Student: The target is large ribosomal subunit protein uL24 from the PVC group: MKMHVKRGDTVLVLSGADAGKTGKVLQVFPSQARAIVEGIRQVTRHLRKSQDYPKGAIIKKEAPLHVSKLKRQASAAKSVPPRPEKKAK

The starting antibody Fv is: VH: EVQLVESGGGVVQPGGSLRLSCAASGFTLSERNMHWVRQAPGKGLEWVSVIIAKVALAYYADSVKGRFSISRDDSKNSLYLQMNSLRTEDTALYYCAKRSYYEDEETGEESDTLDVWGQGTTVTVSS VL: QSVLTQPPSASGTPGQRVTISCSGSSSNLGDDGINWYQQLPGTAPKLLIYSNNKRPSGVPDRFSGSKSGTSASLAISGLQSEDEADYYCAALEDGIQWVFGGGTKLTVL

Structure prediction before any mutation:
């Protein structure tokens, strides 16, 4: 799969519980043809107690998804902002 | 139980129009990517169109672009295919199909499938 | 619209193992999982295999799938008369469009 997205692009998500949502590409992994998209495919992590988290933590972190599941939004910054989606399953 | 039921097929002349319906039960249709797939008599499966979950964005096969329009009505939990400027090569059994997403827990690999299909509705375009 | 290549027919006798091949490109089979559908005469397609080698609930384990690069294979072991059907491979291209193989008519002799 050719990389058609880059960091900073606004993309539409085409698969999964987040299908129909848009977000900004935070990171790309060209060798894997994957990208991390802000607010998309969030995975709940249970962190143990550590120096940074003395009481432990429950955090959400975006998991990468394959770029074939993303469609680049042309010039979306000149139009309506991406709509957040609260009901992802 | 997840079910899809197509209707609205019929016999029309070339240049005519027809509207297909697909009633969904057992899931919220607007939260899924929904597809139309057709099968000409004695032929294989051909993808026609998709409407993207939660938004009104749609994509079409080149062979139907500009003539067909996919839509949904959330209040009726139903999918539609408006077919205009019909041609004899549009003669087929038309299926609606639900797209589902699977993730392998060990590898993180994602895949999509059309897991539920309706029985189809027949469209015949003949002069 | 891209296509996946399947042999137009295959045959076997009850109890035998039959394989059906499917060839694609890097834009579909190289990047995405393959699905297999069984279509019995007069019926809608039924999902048989997804994600290359996974079976939905209710599909017997004598059906198996594999993928290597841009090639995929469906294997049916312990062939039975009810397996006589058309079989299609399919893949999602660009997250948008489905690409189907031309179908393989399986005859059980």
């Amino acid at each position: 799969m050719k990389m058609h997205v880059k960091r900073g692009d606004t993309v539409l998500v085409l698969s999964g519980a987040d299908a129909g949502k848009t977000g900004k590409v935070l990171q790309v992994f060209p060798s894997q043809a994957r990208a991390i998209v802000e607010g998309i495919r969030q995975v709940t992590r249970h962190l143990r107690k550590s120096q940074d988290y003395p009481k432990g933590a429950i955090i959400k972190k975006e998991a990468p998804l394959h770029v074939s599941k993303l469609k680049r939004q042309a010039s979306a910054a000149k139009s309506v902002p991406p709509r957040p989606e609260k009901k992802a399953k | 139980e997840v079910q899809l039921v197509e209707s609205g097929g019929g016999v029309v002349q070339p240049g005519g129009s027809l509207r297909l319906s697909c009633a969904a039960s057992g899931f919220t249709l607007s939260e899924r990517n929904m597809h139309w797939v057709r099968q000409a008599p004695g032929k294989g499966l051909e993808w026609v169109s998709v409407i993207i979950a939660k938004v009104a964005l749609a994509y079409y096969a080149d062979s139907v672009k500009g003539r067909f329009s996919i839509s949904r009505d959330d209040s009726k939990n139903s999918l539609y295919l408006q077919m205009n400027s019909l041609r004899t090569e549009d003669t087929a059994l038309y299926y609606c199909a639900k797209r589902s997403y699977y993730e392998d827990e060990e590898t993180g690999e994602e895949s999509d499938t059309l897991d539920v299909w309706g029985q189809g509705t027949t469209v015949t375009v003949s002069s | 619209q891209s296509v996946l290549t399947q042999p137009p027919s295959a045959s076997g006798t009850p109890g035998q193992r039959v394989t059906i091949s499917c060839s694609g490109s890097s834009s579909n089979l190289g990047d995405d999982g393959i699905n297999w559908y069984q279509q019995l005469p007069g019926t809608a397609p039924k999902l048989l295999i997804y994600s290359n080698n996974k079976r939905p609930s209710g599909v017997p384990d004598r059906f198996s799938g594999s993928k290597s690069g841009t090639s995929a294979s469906l294997a049916i072991s312990g062939l039975q008369s009810e397996d006589e059907a058309d079989y299609y491979c399919a893949a999602l291209e660009d997250g948008i469009q489905w690409v189907f193989g031309g179908g393989t008519k399986l005859t059980v002799l």

What is the site like?

Tutor: A target loop, Leu14 to Ala19, lies among basic residues: Lys21, Arg34, Arg41, Lys69 and Lys71. The antibody's heavy chain (HC) hydrogen-bonds to that loop and forms salt bridges through its acidic CDR-H3, while the light chain (LC) meets Leu14 and Lys69. Numbering is sequential along each chain. All structures and binding changes here are computed, not measured.

Student: What does HC Y101L do to the complex's predicted strength?

Tutor: Weakens it. HC Tyr101 in CDR-H3 rests on target Ser15 and Gly16; leucine sits on Gly16 and Ala17. The pose shifts, and HC Lys54 loses its hydrogen bonds to the loop. The flat ring may suit this backbone-rich surface better.

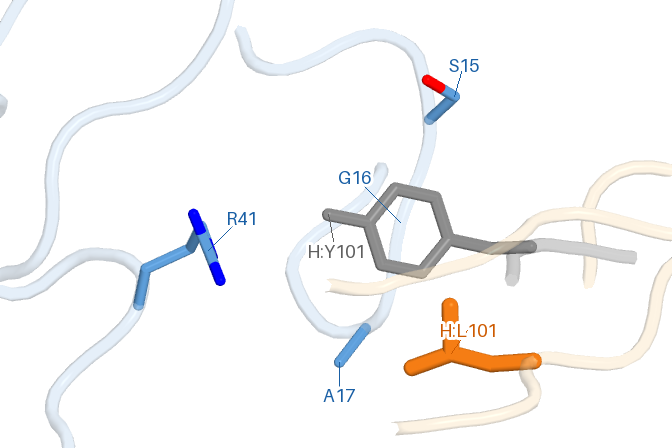
HC Y101L beside target Ser15, Gly16 and Ala17, with the old side chain gray, the new orange and the target blue. The close-ups each come from a single predicted structure, whose polar contacts are dashed; the text follows the consensus of the predictions, so the two can differ.

Student: Is HC A53P+K54G with LC L29I harmful or helpful?

Tutor: Neither, by prediction. In CDR-H2, Pro53 keeps alanine's contact with target Ala19. Gly54 gives up lysine's backbone hydrogen bonds but also its closeness to positive target Lys21, effects that may cancel. LC position 29 makes no lasting contact either way.

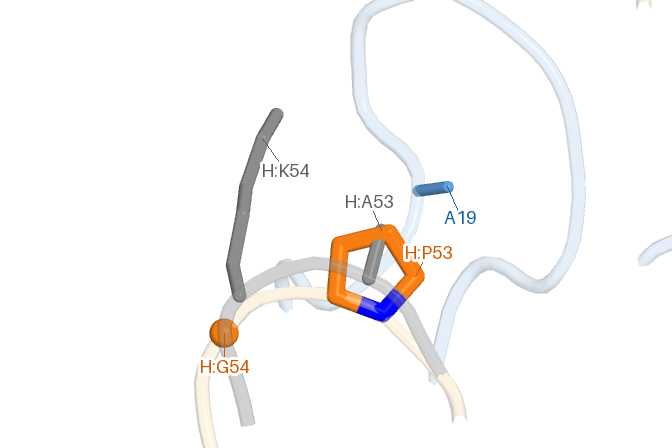
HC A53P+K54G near target Ala19.

Student: Does HC Y59W+E110G with LC D94W lose or gain predicted affinity?

Tutor: It loses heavily, and no reliable pose emerges. HC Tyr59 normally leans on target Lys71, and LC Asp94 grazes Leu14 and Ser68. Removing HC Glu110's salt bridges to Arg34 and Arg41 is a plausible cause, though the bulky tryptophans could also contribute.

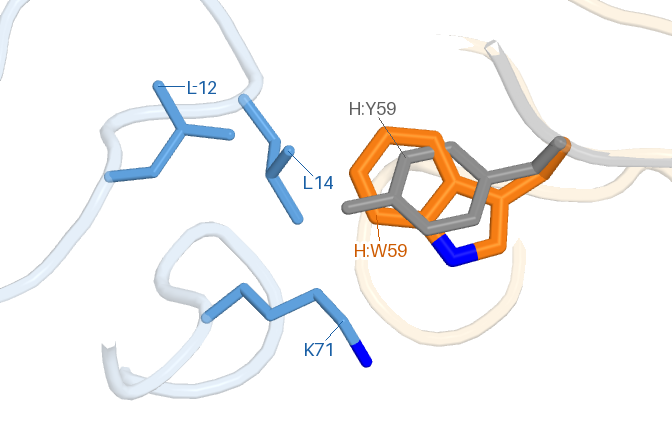
HC Y59W, laid onto the earlier pose, near target Leu12, Leu14 and Lys71.

Student: What does HC K54R do to modelled binding?

Tutor: Strengthens it, making this the running best. The pose shifts, and arginine keeps the hydrogen bonds to the target's Ala17 and Ala19 backbone while adding packing against Lys21. That extra contact may offset the like charges.

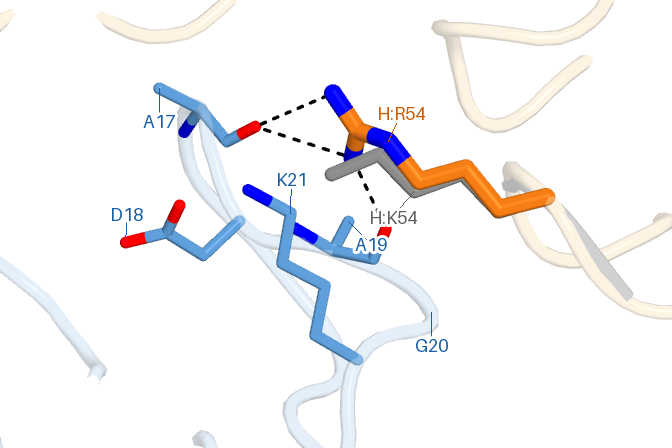
HC K54R beside target Ala17, Ala19 and Lys21.

Student: Is HC E110N+D112G with LC G95I harmful or helpful?

Tutor: Very harmful, the prediction suggests, with no dependable pose. HC Glu110 and Asp112 lose the charges that pair with target Arg41 and Lys69, which probably matters on so basic a surface. Isoleucine might also crowd a spot where LC Gly95 just brushes Leu14 and Ser68.

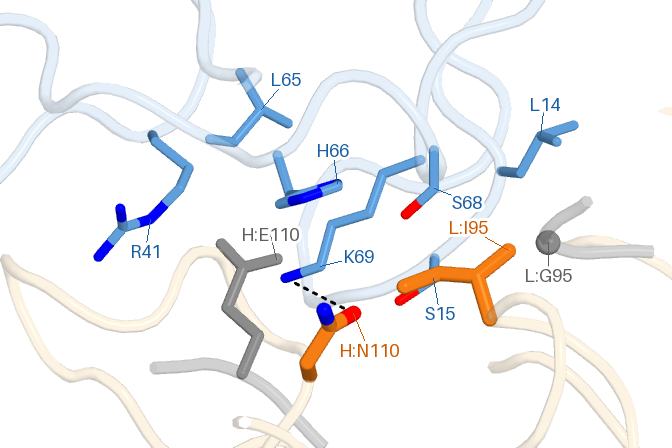
HC E110N and LC G95I near target Leu14, Arg41, Ser68 and Lys69.

Student: Does HC N33A+R54G+E103I lose or gain predicted affinity?

Tutor: It loses a great deal. HC Asn33 in CDR-H1 and Arg54 give up their hydrogen bonds to the target loop's backbone, and Glu103 its salt bridge to Arg41. The pose moves, and HC Asp112's bridge to Lys69 breaks too. No single mutation can be blamed.

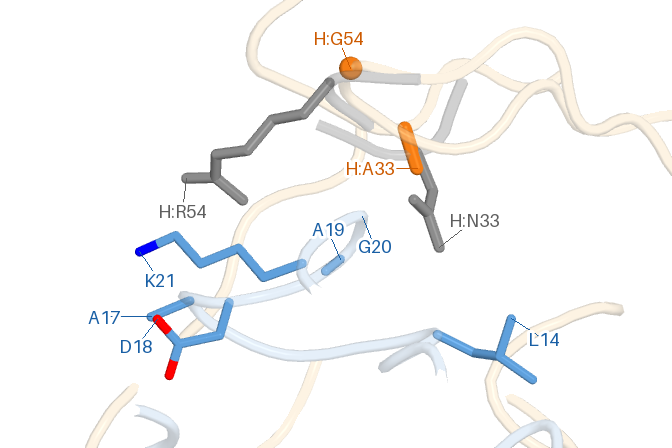
HC N33A+R54G near target Leu14, Ala17, Ala19 and Lys21.

Student: What does HC R99Q with LC L29I+D31A do to predicted strength?

Tutor: Raises it greatly, so all three carry forward into the running best. HC Gln99 drops arginine's hydrogen bond to target Leu14 and only skims Ser15 and Gly16, but shedding a positive charge may suit this basic site. LC Ala31 in CDR-L1 settles against His66, which aspartate only grazed, while LC Ile29 stays off the target. Elsewhere, HC Leu57 gains contact with Lys71. The credit belongs to the set.

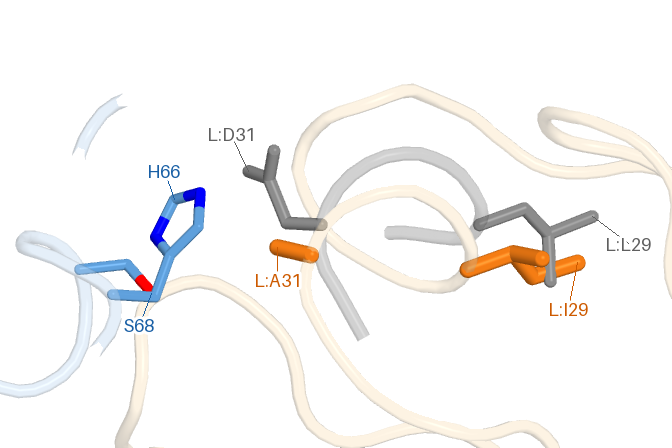
LC L29I+D31A, with target His66 and Ser68.

Student: Is HC N33M+Y101V+E110W harmful or helpful?

Tutor: Harmful, as modelled. HC Met33 trades a hydrogen bond for packing on target Leu14 and Ala19, and Val101 keeps Gly16 but loses Ala17. Trp110 covers a broad patch yet cannot form glutamate's salt bridges, now to Arg41 and Lys69. Nonpolar bulk seems a poor substitute here.

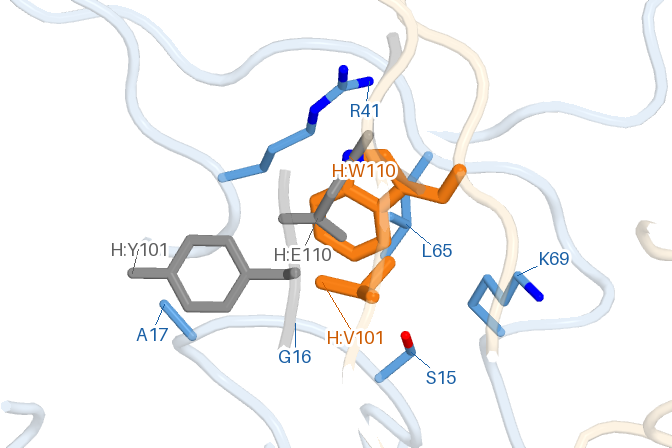
HC Y101V+E110W near target Gly16, Arg41, Leu65 and Lys69.

Student: Does HC D112E with LC D94I+I96L lose or gain predicted affinity?

Tutor: It loses affinity, although HC Glu112 keeps aspartate's bonds to target Gly16 and Lys69. In CDR-L3, Leu96 still touches Leu14, and Ile94 adds packing on His66 and Ser68. The cost may lie in a shifted pose, which takes LC Ala31 off His66 and HC Glu110 off Gly16 and Ala17.

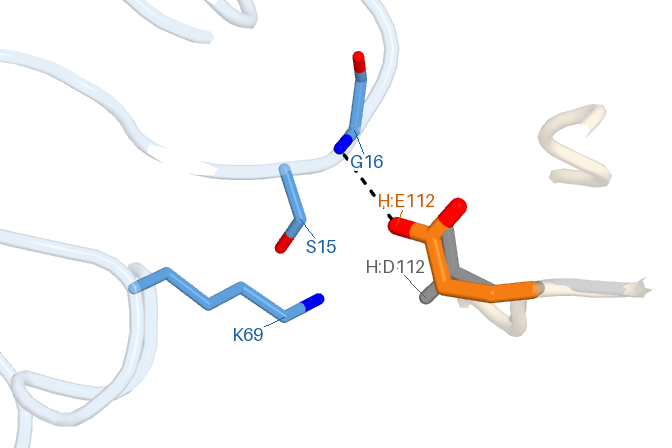
HC D112E beside target Ser15, Gly16 and Lys69.

Student: What does HC Y101R do to computed binding?

Tutor: Weakens it sharply. Arginine still lies on target Gly16 and Ala17, but brings positive charge near Arg41, and HC Glu110 loses its hold on the loop. Repulsion probably adds to the cost of losing the ring.

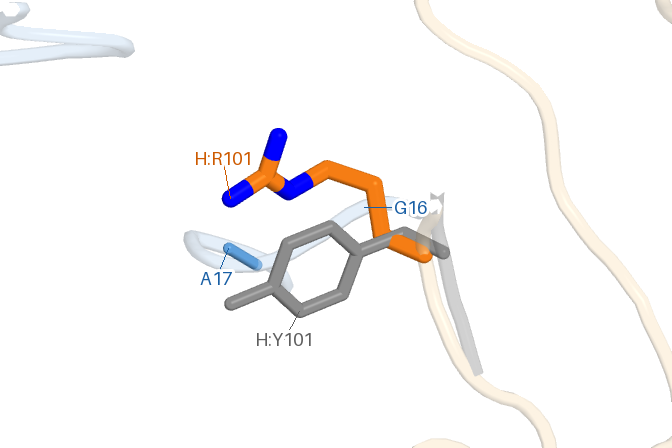
HC Y101R against target Gly16 and Ala17.

Student: Is L29I, this time on the HC, harmful or helpful?

Tutor: Neither, in the prediction. This CDR-H1 position has no stable target contact with either of these similar side chains.

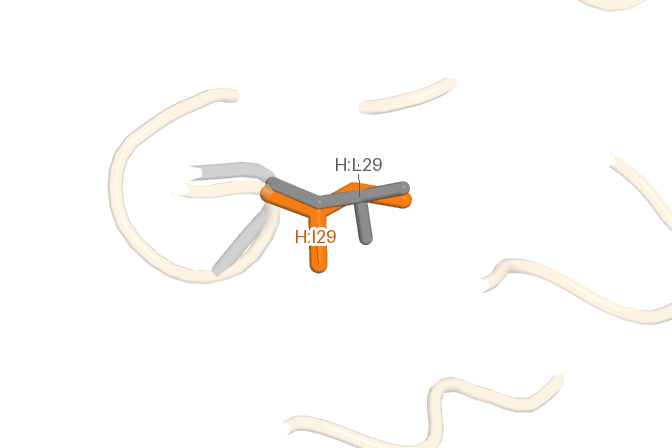
HC L29I, with no target residue close enough to draw.

Student: Does HC N33P+Y59K+E110D lose or gain predicted affinity?

Tutor: It loses affinity. HC Pro33 touches target Ala19 but lacks the hydrogen bond to Leu14, and Lys59 loses tyrosine's faint contact with Leu14 and Lys71. The shorter Asp110 bridges Arg34, Arg41 and Lys69, yet misses glutamate's contacts with Gly16 and Ala17. Salt bridges alone may not suffice.

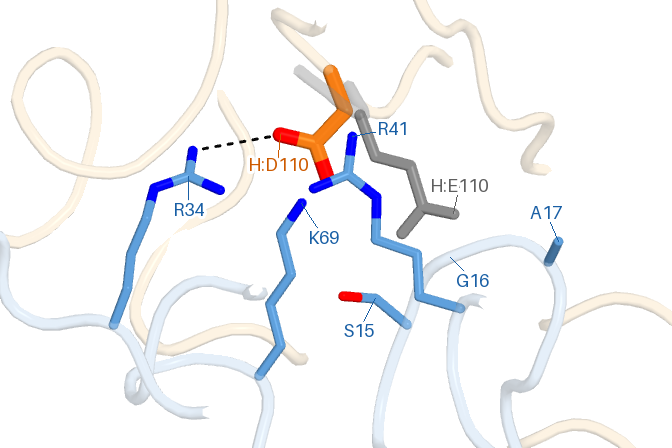
HC E110D among target Arg34, Arg41 and Lys69.

Student: What does HC I52T+A53G with LC A31G do to predicted strength?

Tutor: Lowers it greatly. HC Thr52 loses isoleucine's light touch on target Val13, Leu14 and Gly20. The glycines remove the methyl groups resting on Ala19 and His66, and may loosen their loops. Small nonpolar contacts appear to add up.

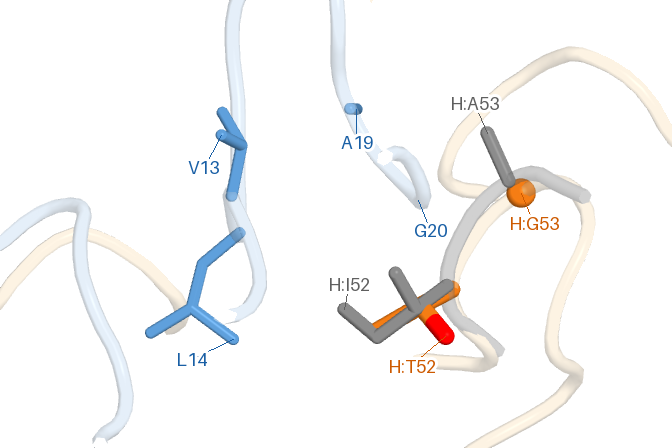
HC I52T+A53G near target Val13, Leu14, Ala19 and Gly20.

Student: Is HC E103I alone harmful or helpful?

Tutor: Neither, by prediction. The salt bridge to target Arg41 dwindles to a glancing contact. It seems dispensable, perhaps because HC Glu110 also pairs with that arginine.

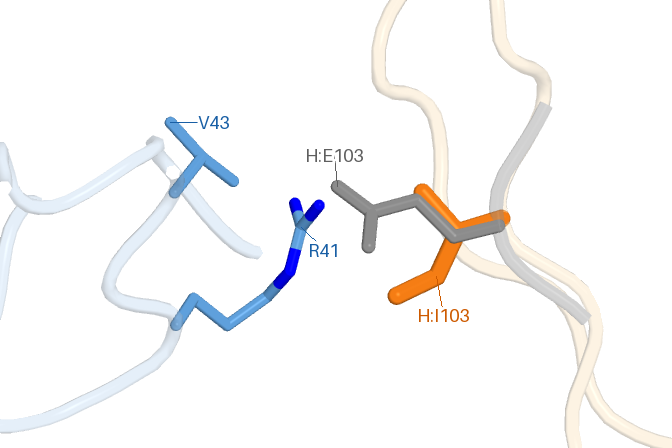
HC E103I near target Arg41 and Val43.

Student: Does HC L57D+E103I with LC I34V lose or gain predicted affinity?

Tutor: Neither gain nor loss. HC position 57 in CDR-H2 moves from target Lys71 to Leu12, perhaps an even trade. HC Ile103 again forgoes the Arg41 bridge, and LC position 34 stays clear of the target.

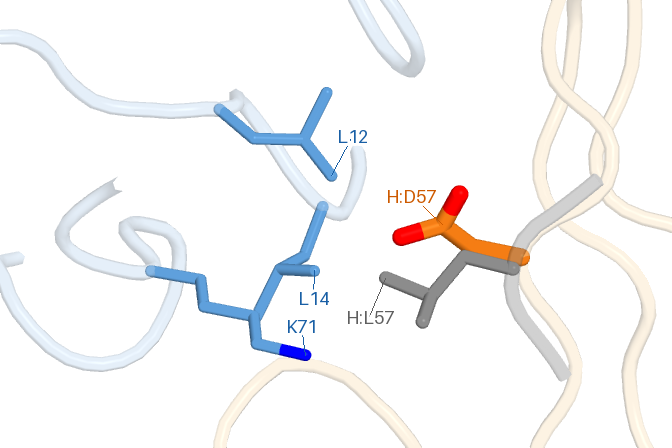
HC L57D near target Leu12, Leu14 and Lys71.

Student: What does LC P56S do to modelled binding?

Tutor: Nothing notable. Neither proline nor serine at this CDR-L2 position makes lasting contact with the target.

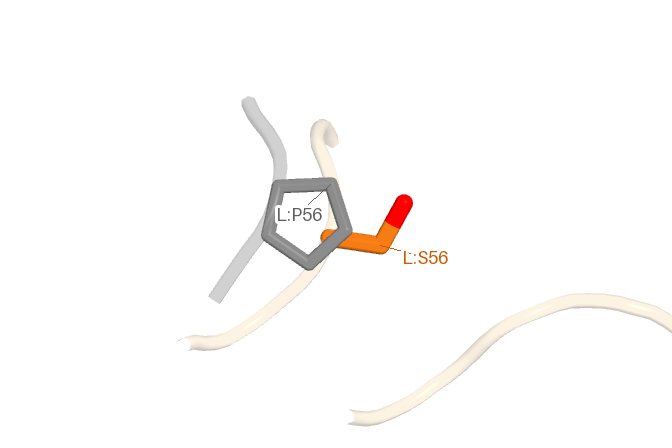
LC P56S, with no target residue near enough to show.

Student: Which design is best overall?

Tutor: The one carrying HC K54R+R99Q and LC L29I+D31A, predicted with a confident interface to bind far better than the start: VH: EVQLVESGGGVVQPGGSLRLSCAASGFTLSERNMHWVRQAPGKGLEWVSVIIARVALAYYADSVKGRFSISRDDSKNSLYLQMNSLRTEDTALYYCAKQSYYEDEETGEESDTLDVWGQGTTVTVSS VL: QSVLTQPPSASGTPGQRVTISCSGSSSNIGADGINWYQQLPGTAPKLLIYSNNKRPSGVPDRFSGSKSGTSASLAISGLQSEDEADYYCAALEDGIQWVFGGGTKLTVL

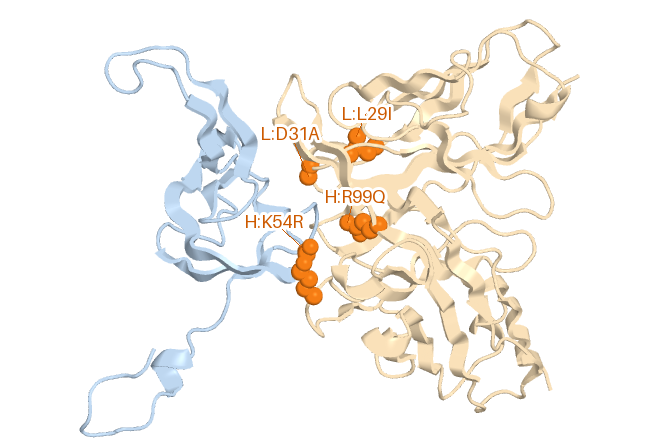
The final complex, target pale blue and binder pale orange, with side chains that differ from the start as orange spheres.

Student: So what does this target want from a binder?

Tutor: The predictions favor an acidic CDR-H3, with HC Glu110 and Asp112 facing target Arg41 and Lys69, while HC Glu103 is optional. Along the target loop, they favor HC Asn33 and Arg54 as backbone hydrogen-bond donors and the ring of HC Tyr101. Small nonpolar side chains fit at HC 53 against Ala19 and LC 31 against His66, and neutral HC Gln99 belongs to the most helpful combination.

They disfavor leucine and especially arginine at HC 101. They also argue against stripping the central acids or trimming the small packing residues to glycine, though that evidence comes only from combined mutations.